Mutations in a minibinder against a bacterial reactive intermediate/imine deaminase

The target was a bacterial reactive intermediate/imine deaminase, with this sequence: MKIISTPDAPPSTSPVSQAVACNGFVFIGGQMPRDSLDGSIPVEPARQMALTLQHCRALLHAAGSGPERVALVTVFLTDLSIKPLVNEAFSKFFGAHRPARNLVEVSAIGEGAIVEVAMIAAL

The starting minibinder had this sequence: GARVVTARVILEFPADGSEPRILKPDITIKSDDDLDNYEALASMALALAIRAGQDAEAAEAFDGEDVTVEVDVEDLGDGRKEVTVRVTIRN

The two are predicted to dock like this:
Amino acid sequence: MKIISTPDAPPSTSPVSQAVACNGFVFIGGQMPRDSLDGSIPVEPARQMALTLQHCRALLHAAGSGPERVALVTVFLTDLSIKPLVNEAFSKFFGAHRPARNLVEVSAIGEGAIVEVAMIAAL
Amino acid sequence: GARVVTARVILEFPADGSEPRILKPDITIKSDDDLDNYEALASMALALAIRAGQDAEAAEAFDGEDVTVEVDVEDLGDGRKEVTVRVTIRN
């Protein structure tokens, strides 16, 4: 098992990894919409989605993978009404690629975040 | 060493066909070494449990030489399932 990290995604504030590579996959831990420089979370859902996917892209790249190799994406939402916004952001992020998707509602994510994204991708 | 990550969730599938809701998530990790990758492992196990509640064969597709994926899905009735996914990772 290989530990994956990059300064281009927010560091964990606990003793955990941003991502791990194992069994020919990279497992991207749930990415929060946290700004890498100041730790703030934007208010706007579209900005939260864009920032969260930016972090996922950075970790995919650090592992030697990419959006086109994502097998499963998991989206945690506190409000399902933003699903069209998630779909739009995914269209831009994945292009022609269509990974399997979990989209689930949760009661809270933390720190005022309304979205969190995790990914499993092939190496 | 080996790491064992267990995710147990109750998934509620609304009758109107909207996306499921996670209830009572419980994730445990047992490891012979430090848990310096807990967040990624926890996220993996949770994602596989959510997938298994929707398609158990798709969750098991991540099984391989270095990773064993074991899935248990119990229909609780009333649109709810209890899903347990146990992932064993070998060095």

All structures and binding effects described here were predicted by computation, not measured at the bench.

The first mutant carried A47S, in the binder's first helix, where the backbone of Ala47 hydrogen-bonded to target Asn102. Predicted binding after A47S was far better than that of the starting design, and this mutant became the baseline. Ser47 kept the backbone bond and added a hydrogen bond to target Thr74. The hydroxyl probably gave that threonine a polar partner while adding very little bulk.

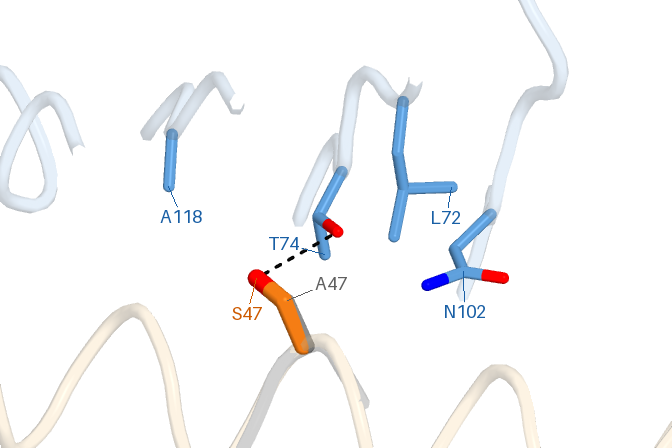
A47S, with the old side chain in gray, the new one in orange, and target Leu72, Thr74, Asn102 and Ala118 in blue. These views use one predicted model apiece and draw its polar contacts as dashes; some don't hold up in repeat predictions, and the text doesn't count them.

S47H/G64Q replaced that serine along with loop residue Gly64, which grazed target Asn23. Much weaker binding was computed for the pair, and the binder could no longer be placed reliably on the target. An imidazole may be too large for the space beside target Thr74, although the loop mutation could also have been responsible.

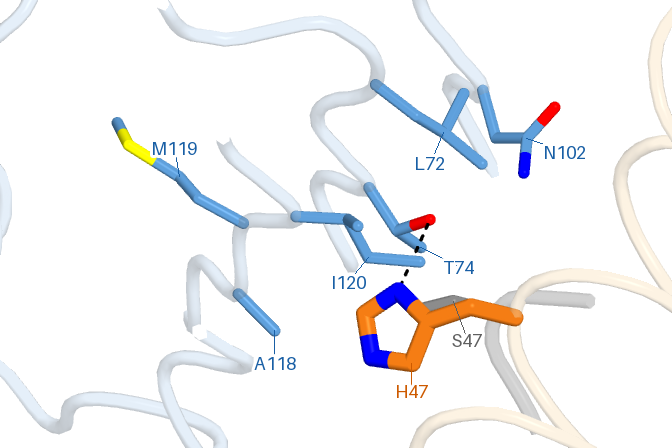
S47H among target Leu72, Thr74, Asn102 and Ile120.

L35D put a carboxylate on the loop before the first helix, where Leu35 lightly brushed target Val16. With L35D, predicted binding held steady, and the baseline kept its leucine. Asp35 found no lasting partner, and binder Asp36 lost its backbone-to-backbone hydrogen bond with target Ser17, suggesting some tolerance at this edge.

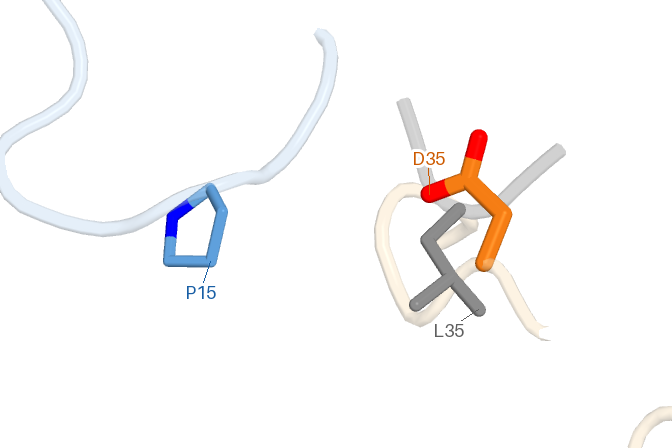
L35D near target Pro15.

Y38A/S43N changed the first helix, where Tyr38 lay against target Val16, and Ser43 rested on target Gly29 while hydrogen-bonding to the backbone of Gly30. Modelled binding was worse than the baseline's. Asn43 reproduced the serine's contacts, whereas Ala38 no longer held on to the target. Lost aromatic packing seemed the simplest explanation, though the larger asparagine may also have fitted less well.

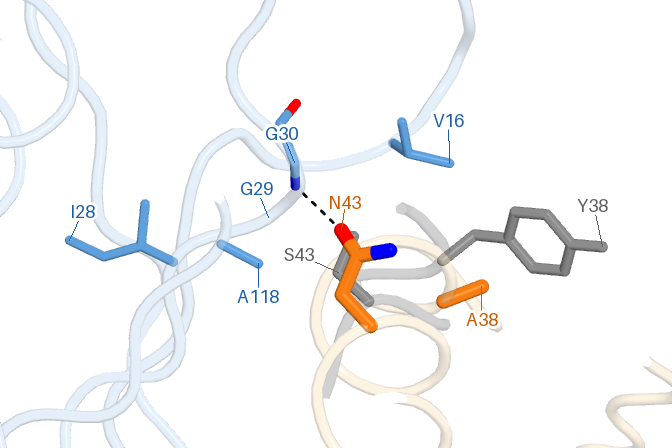
Y38A/S43N with target Val16, Ile28, Gly29 and Gly30.

N37Y/Y38V altered the same tyrosine and the preceding loop residue, Asn37, which nestled against target Met1, Ile3 and Val20. The computation gave much weaker binding. Tyr37 retained those neighbors, but Val38 scarcely reached target Val16. Valine is short and a poor helix former, which may have mattered, but the contacts alone did not explain so large a drop.

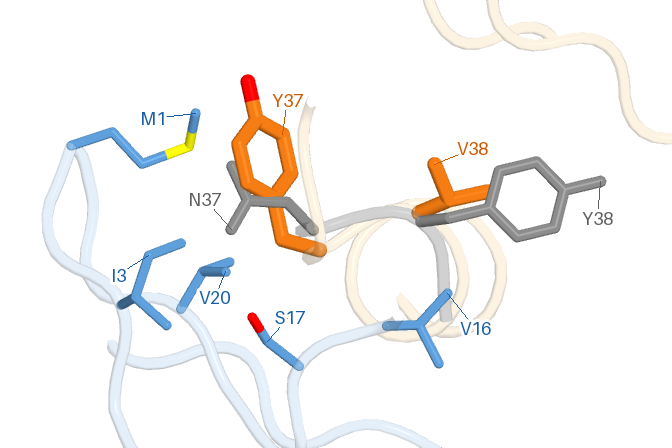
N37Y/Y38V beside target Met1, Ile3, Val16 and Val20.

R21W/G64Y introduced aromatics at Arg21, a second-strand residue salt-bridged to target Glu105, and at Gly64, on the fringe of target Asn23. With both, predicted binding weakened sharply. No trustworthy bound arrangement emerged. Removing the charge pair and restricting a flexible glycine loop were both plausible causes.

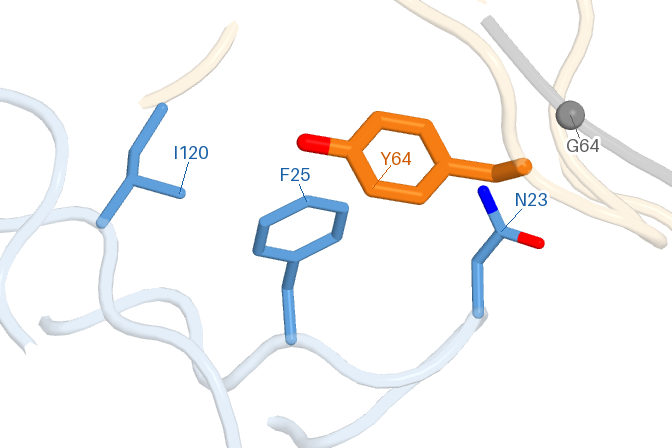
G64Y, with the mutant superimposed on the baseline's pose, near target Asn23, Phe25 and Ile120.

Y38W/I50N enlarged the ring over target Val16 and replaced Ile50, a first-helix residue seated on target Phe76, Asn102 and Val104. Binding was predicted to be far worse than the baseline's, and the binder's position became uncertain. An amide would probably cover that largely hydrophobic patch poorly, although the tryptophan's share could not be separated.

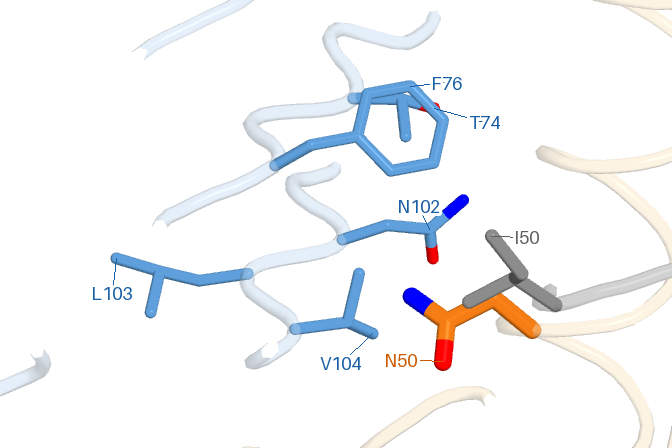
I50N, with the mutant overlaid on the baseline's pose, facing target Phe76, Asn102 and Val104.

R3I/V67M changed Arg3 in the first strand, which touched target Met1, and Val67 in the fourth, which touched target Asn23. Tighter binding was computed, and both mutations entered the baseline. Binder Ile3 still met target Met1, while Met67 kept the valine's contact and extended to target Phe27. A long, flexible thioether suits an aromatic neighbor and may explain the gain, but neither mutation was tested alone.

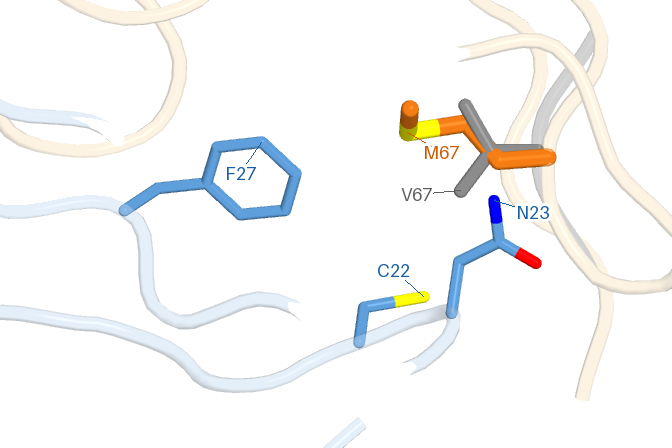
V67M beside target Cys22, Asn23 and Phe27.

R51D/M67S replaced that methionine together with Arg51, which reached from the first helix to lie on target Leu72 and hydrogen-bond to the backbone of target Arg101. With this pair, modelled binding fell steeply. Asp51 kept the leucine contact but not the hydrogen bond, and Ser67 bonded to target Asn23 but left Phe27. Binder Arg21, Ile22 and Phe62 also shed contacts, so the shorter side chains apparently loosened the wider interface.

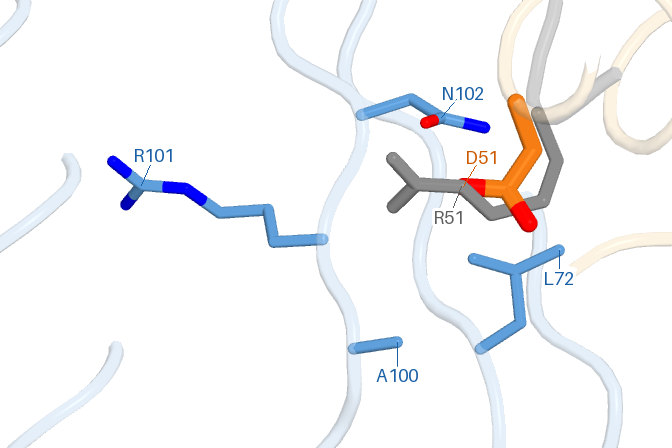
R51D with target Leu72, Ala100, Arg101 and Asn102.

E39D shortened Glu39 in the first helix, which hydrogen-bonded to target Ser12 and leaned on Val16. Predicted binding was on par with the baseline, and the glutamate stayed. Asp39 preserved only the valine contact, implying that the hydrogen bond contributed little.

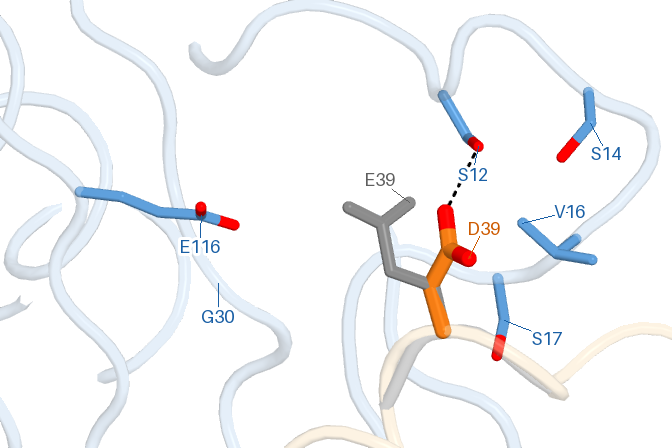
E39D among target Ser12, Val16, Ser17 and Glu116.

P20V replaced Pro20, just before the second strand, whose backbone hydrogen-bonded to that of target Glu105. Weaker binding was computed for this mutant. Val20 only skimmed target Leu103, Val104 and Glu105. Both it and binder Ile22 lost their backbone bonds to the glutamate, and packing by binder Arg21 and Ile22 diminished. The proline ring probably held this segment in shape to pair with the target strand.

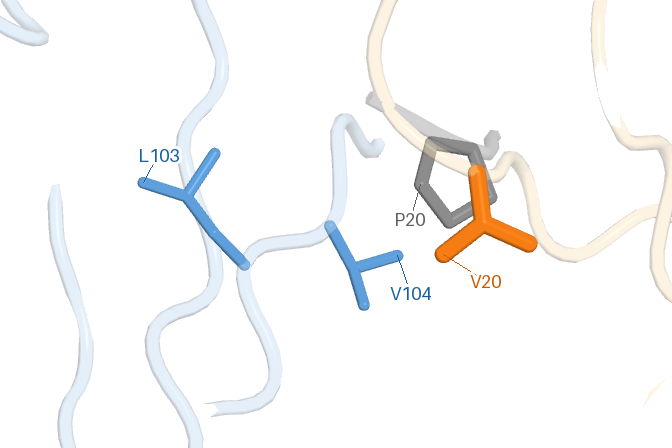
P20V next to target Leu103 and Val104.

E39L/D66H removed the charges of Glu39, beside target Ser12 and Val16, and of loop residue Asp66, which lay against target Asn23 and bonded to it through its backbone. With these mutations, predicted binding weakened greatly, leaving no dependable model of the complex. Leucine may have been ill-suited to the polar surroundings of position 39, or histidine may have disturbed the loop.

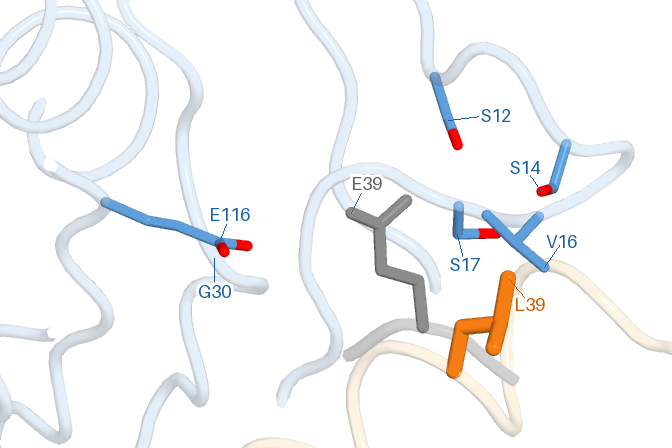
E39L, with the mutant superimposed on the baseline's pose, near target Ser12, Val16, Ser17 and Glu116.

I22L/D63S changed Ile22 in the second strand, which contacted target Phe76, Val104 and Val106 and paired with the backbone of Glu105, and binder loop residue Asp63, which just reached target Asn23. Modelled binding was better than the baseline's, and both mutations were carried forward. The new residues kept the same partners, while binder Glu19 gained packing against target Lys83. Leucine's different branching may have seated the strand better, but the contacts did not show which mutation helped.

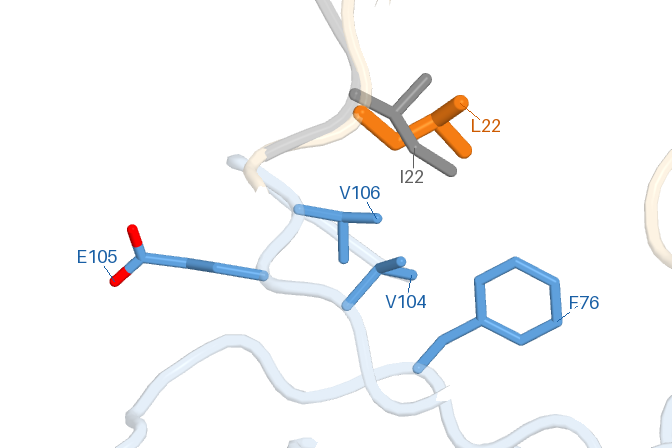
I22L against target Phe76, Val104, Glu105 and Val106.

E39D was then applied to this new baseline, where Glu39 still engaged target Ser12 and Val16. Essentially unaltered binding was computed, and the mutation was not retained. This time Asp39 made only glancing contact with target Ser12, Ser17 and Gly29, again suggesting that the glutamate's particular contacts were dispensable.

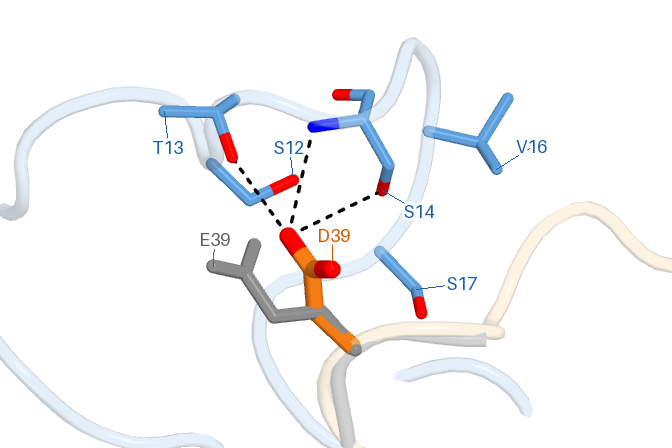
E39D with target Ser12, Thr13, Ser14, Val16 and Ser17.

A40Y put a ring in place of Ala40, whose methyl group pointed from the first helix onto target Ala19 and Val20. With A40Y, predicted binding weakened. Tyr40 contacted target Ile3, Ser17 and Val20, while binder Asp36 lost its hydrogen bonds to target Ser17 and binder Asn37 left target Ile3. The ring probably crowded the neighboring loop away from the surface.

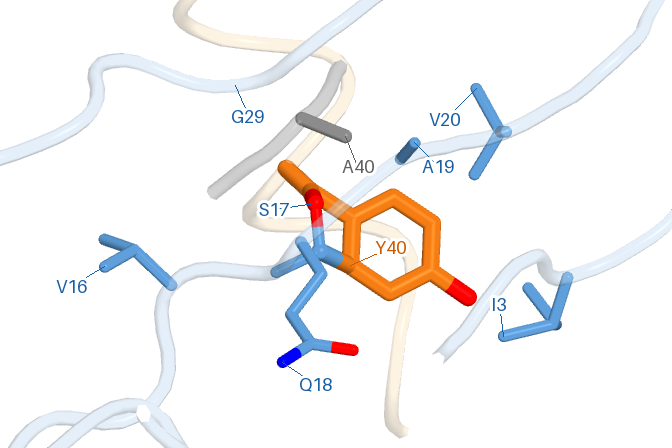
A40Y among target Ile3, Ser17, Ala19 and Val20.

L46G/F62T changed Leu46 in the first helix, which covered target Phe76, and Phe62 in the second, which sat among target Phe25, Ala71 and Ile120. Predicted binding was far worse than the baseline's. Gly46 had no stable contact, Thr62 retained only a backbone bond to target Asn23, and binder Glu19, Asp36 and Tyr38 lost contacts too. Uncovering both hydrophobic patches was the likely cost, perhaps compounded by glycine destabilizing the helix.

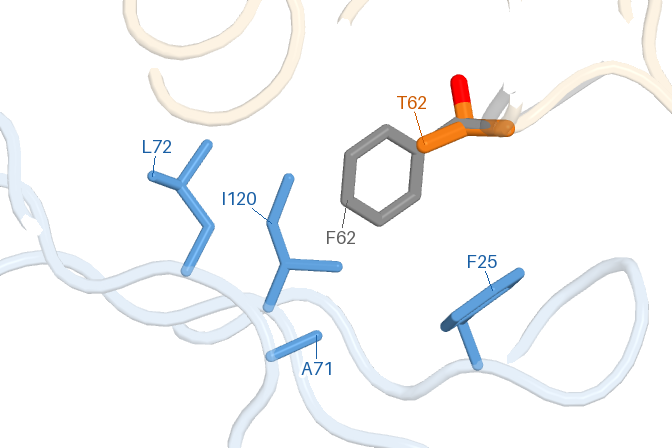
F62T with target Phe25, Ala71, Leu72 and Ile120.

L41K/M67Y replaced Leu41, a first-helix residue marginally touching target Met1 and Val20, and Met67, which spanned target Asn23 and Phe27. Much weaker binding was computed. Lys41 settled against target Met1, but Tyr67 contacted only target Asn23, and binder Ile3, Asn37 and Phe62 each lost an interaction. A rigid ring may have been unable to follow methionine's path to the phenylalanine, and the added charge may also have hurt.

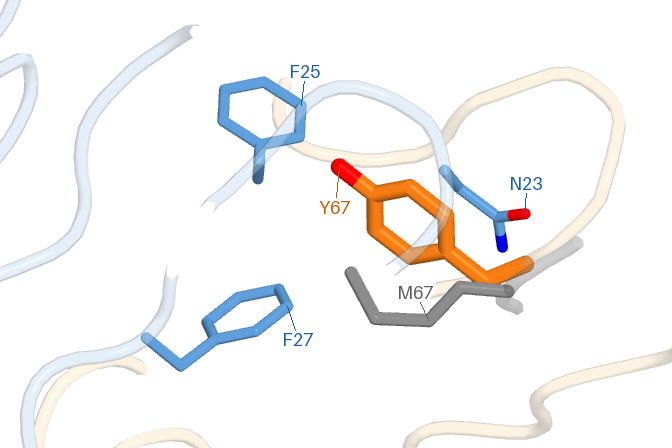
M67Y beside target Asn23, Phe25 and Phe27.

R21E/G64A reversed the charge of Arg21, which lay along target Glu105, and added a methyl to Gly64 near target Asn23. With this pair, modelled binding dropped a long way. Neither new residue maintained a contact, and binder Ile3, Leu22 and Asp36 also lost interactions. Repulsion between the glutamates was a reasonable explanation, although every mutant lacking Gly64 had fared badly.

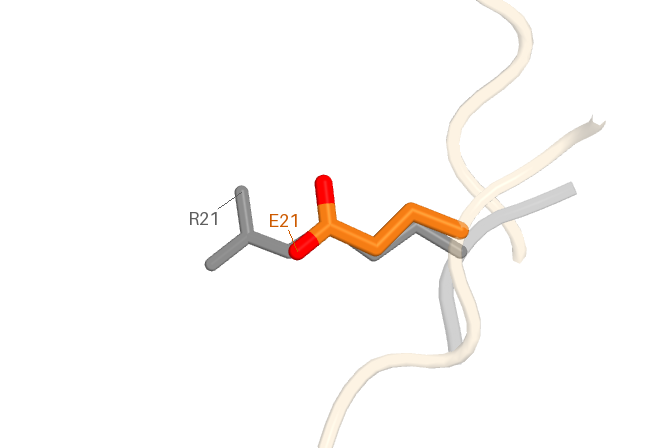
R21E, with the baseline binder overlaid on the mutant's pose and no target residue near enough to be drawn.

N37D/D66S altered loop residues Asn37, against target Met1, Ile3 and Val20, and Asp66, against target Asn23. Predicted binding was level with the baseline, which remained unchanged. Ser66 added hydrogen bonds to target Asn23, and binder Ile89 reached target Cys22. However, Asp37 left target Met1 and binder Asp36 lost a bond to target Ser17, so gains and losses may have cancelled.

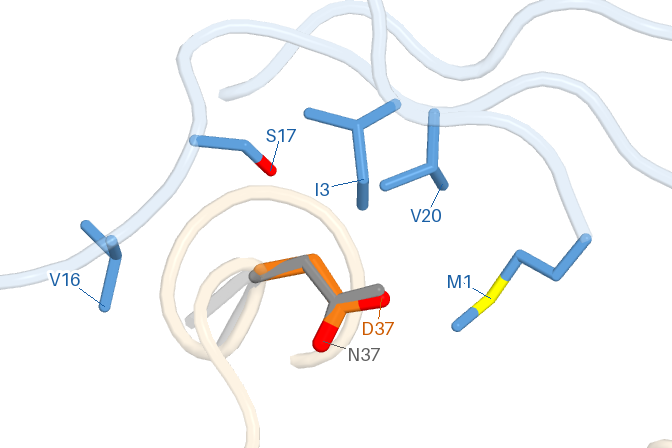
N37D near target Met1, Ile3, Ser17 and Val20.

The best design overall carried R3I/I22L/A47S/D63S/V67M and was predicted to bind far better than the start, with a confidently modelled interface. Its sequence was: GAIVVTARVILEFPADGSEPRLLKPDITIKSDDDLDNYEALASMALSLAIRAGQDAEAAEAFSGEDMTVEVDVEDLGDGRKEVTVRVTIRN

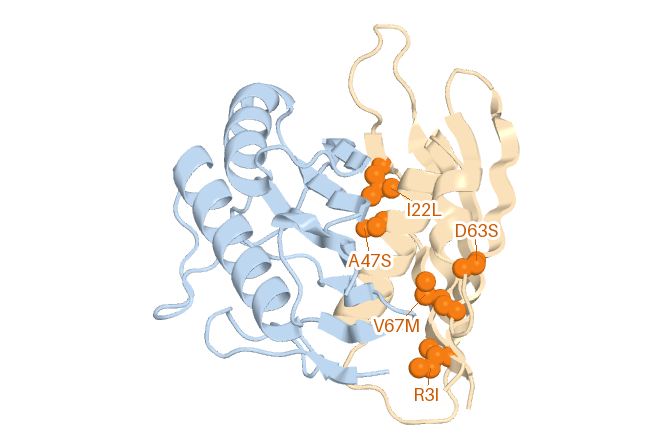
The whole final complex, with the target in pale blue, the binder in pale orange, and the side chains changed by R3I/I22L/A47S/D63S/V67M as orange spheres.

Taken together, the predictions favored a first helix with small side chains where it approached the target closely: alanine at 40, and serine at 47 to hydrogen-bond with target Thr74, the only gain traced to a single mutation. Around these they favored hydrophobic cover, with binder Leu22, Leu46 and Ile50 over the target's Phe76 and Val104 patch, Phe62 on target Phe25 and Ile120, and a flexible Met67 reaching target Phe27. Binder Pro20 appeared to support backbone pairing with target Glu105. Paired mutations also argued, less directly, for keeping binder Arg21 beside that glutamate, Tyr38 on target Val16, Arg51 within reach of the target backbone, and glycine at 64.

The predictions tolerated aspartate at binder positions 35 and 39, and at 37 alongside D66S. They disfavored tyrosine at 40 and valine at 20, as well as mutants that included bulk at 47, an acid at 21, or small or polar replacements for the main hydrophobic contacts.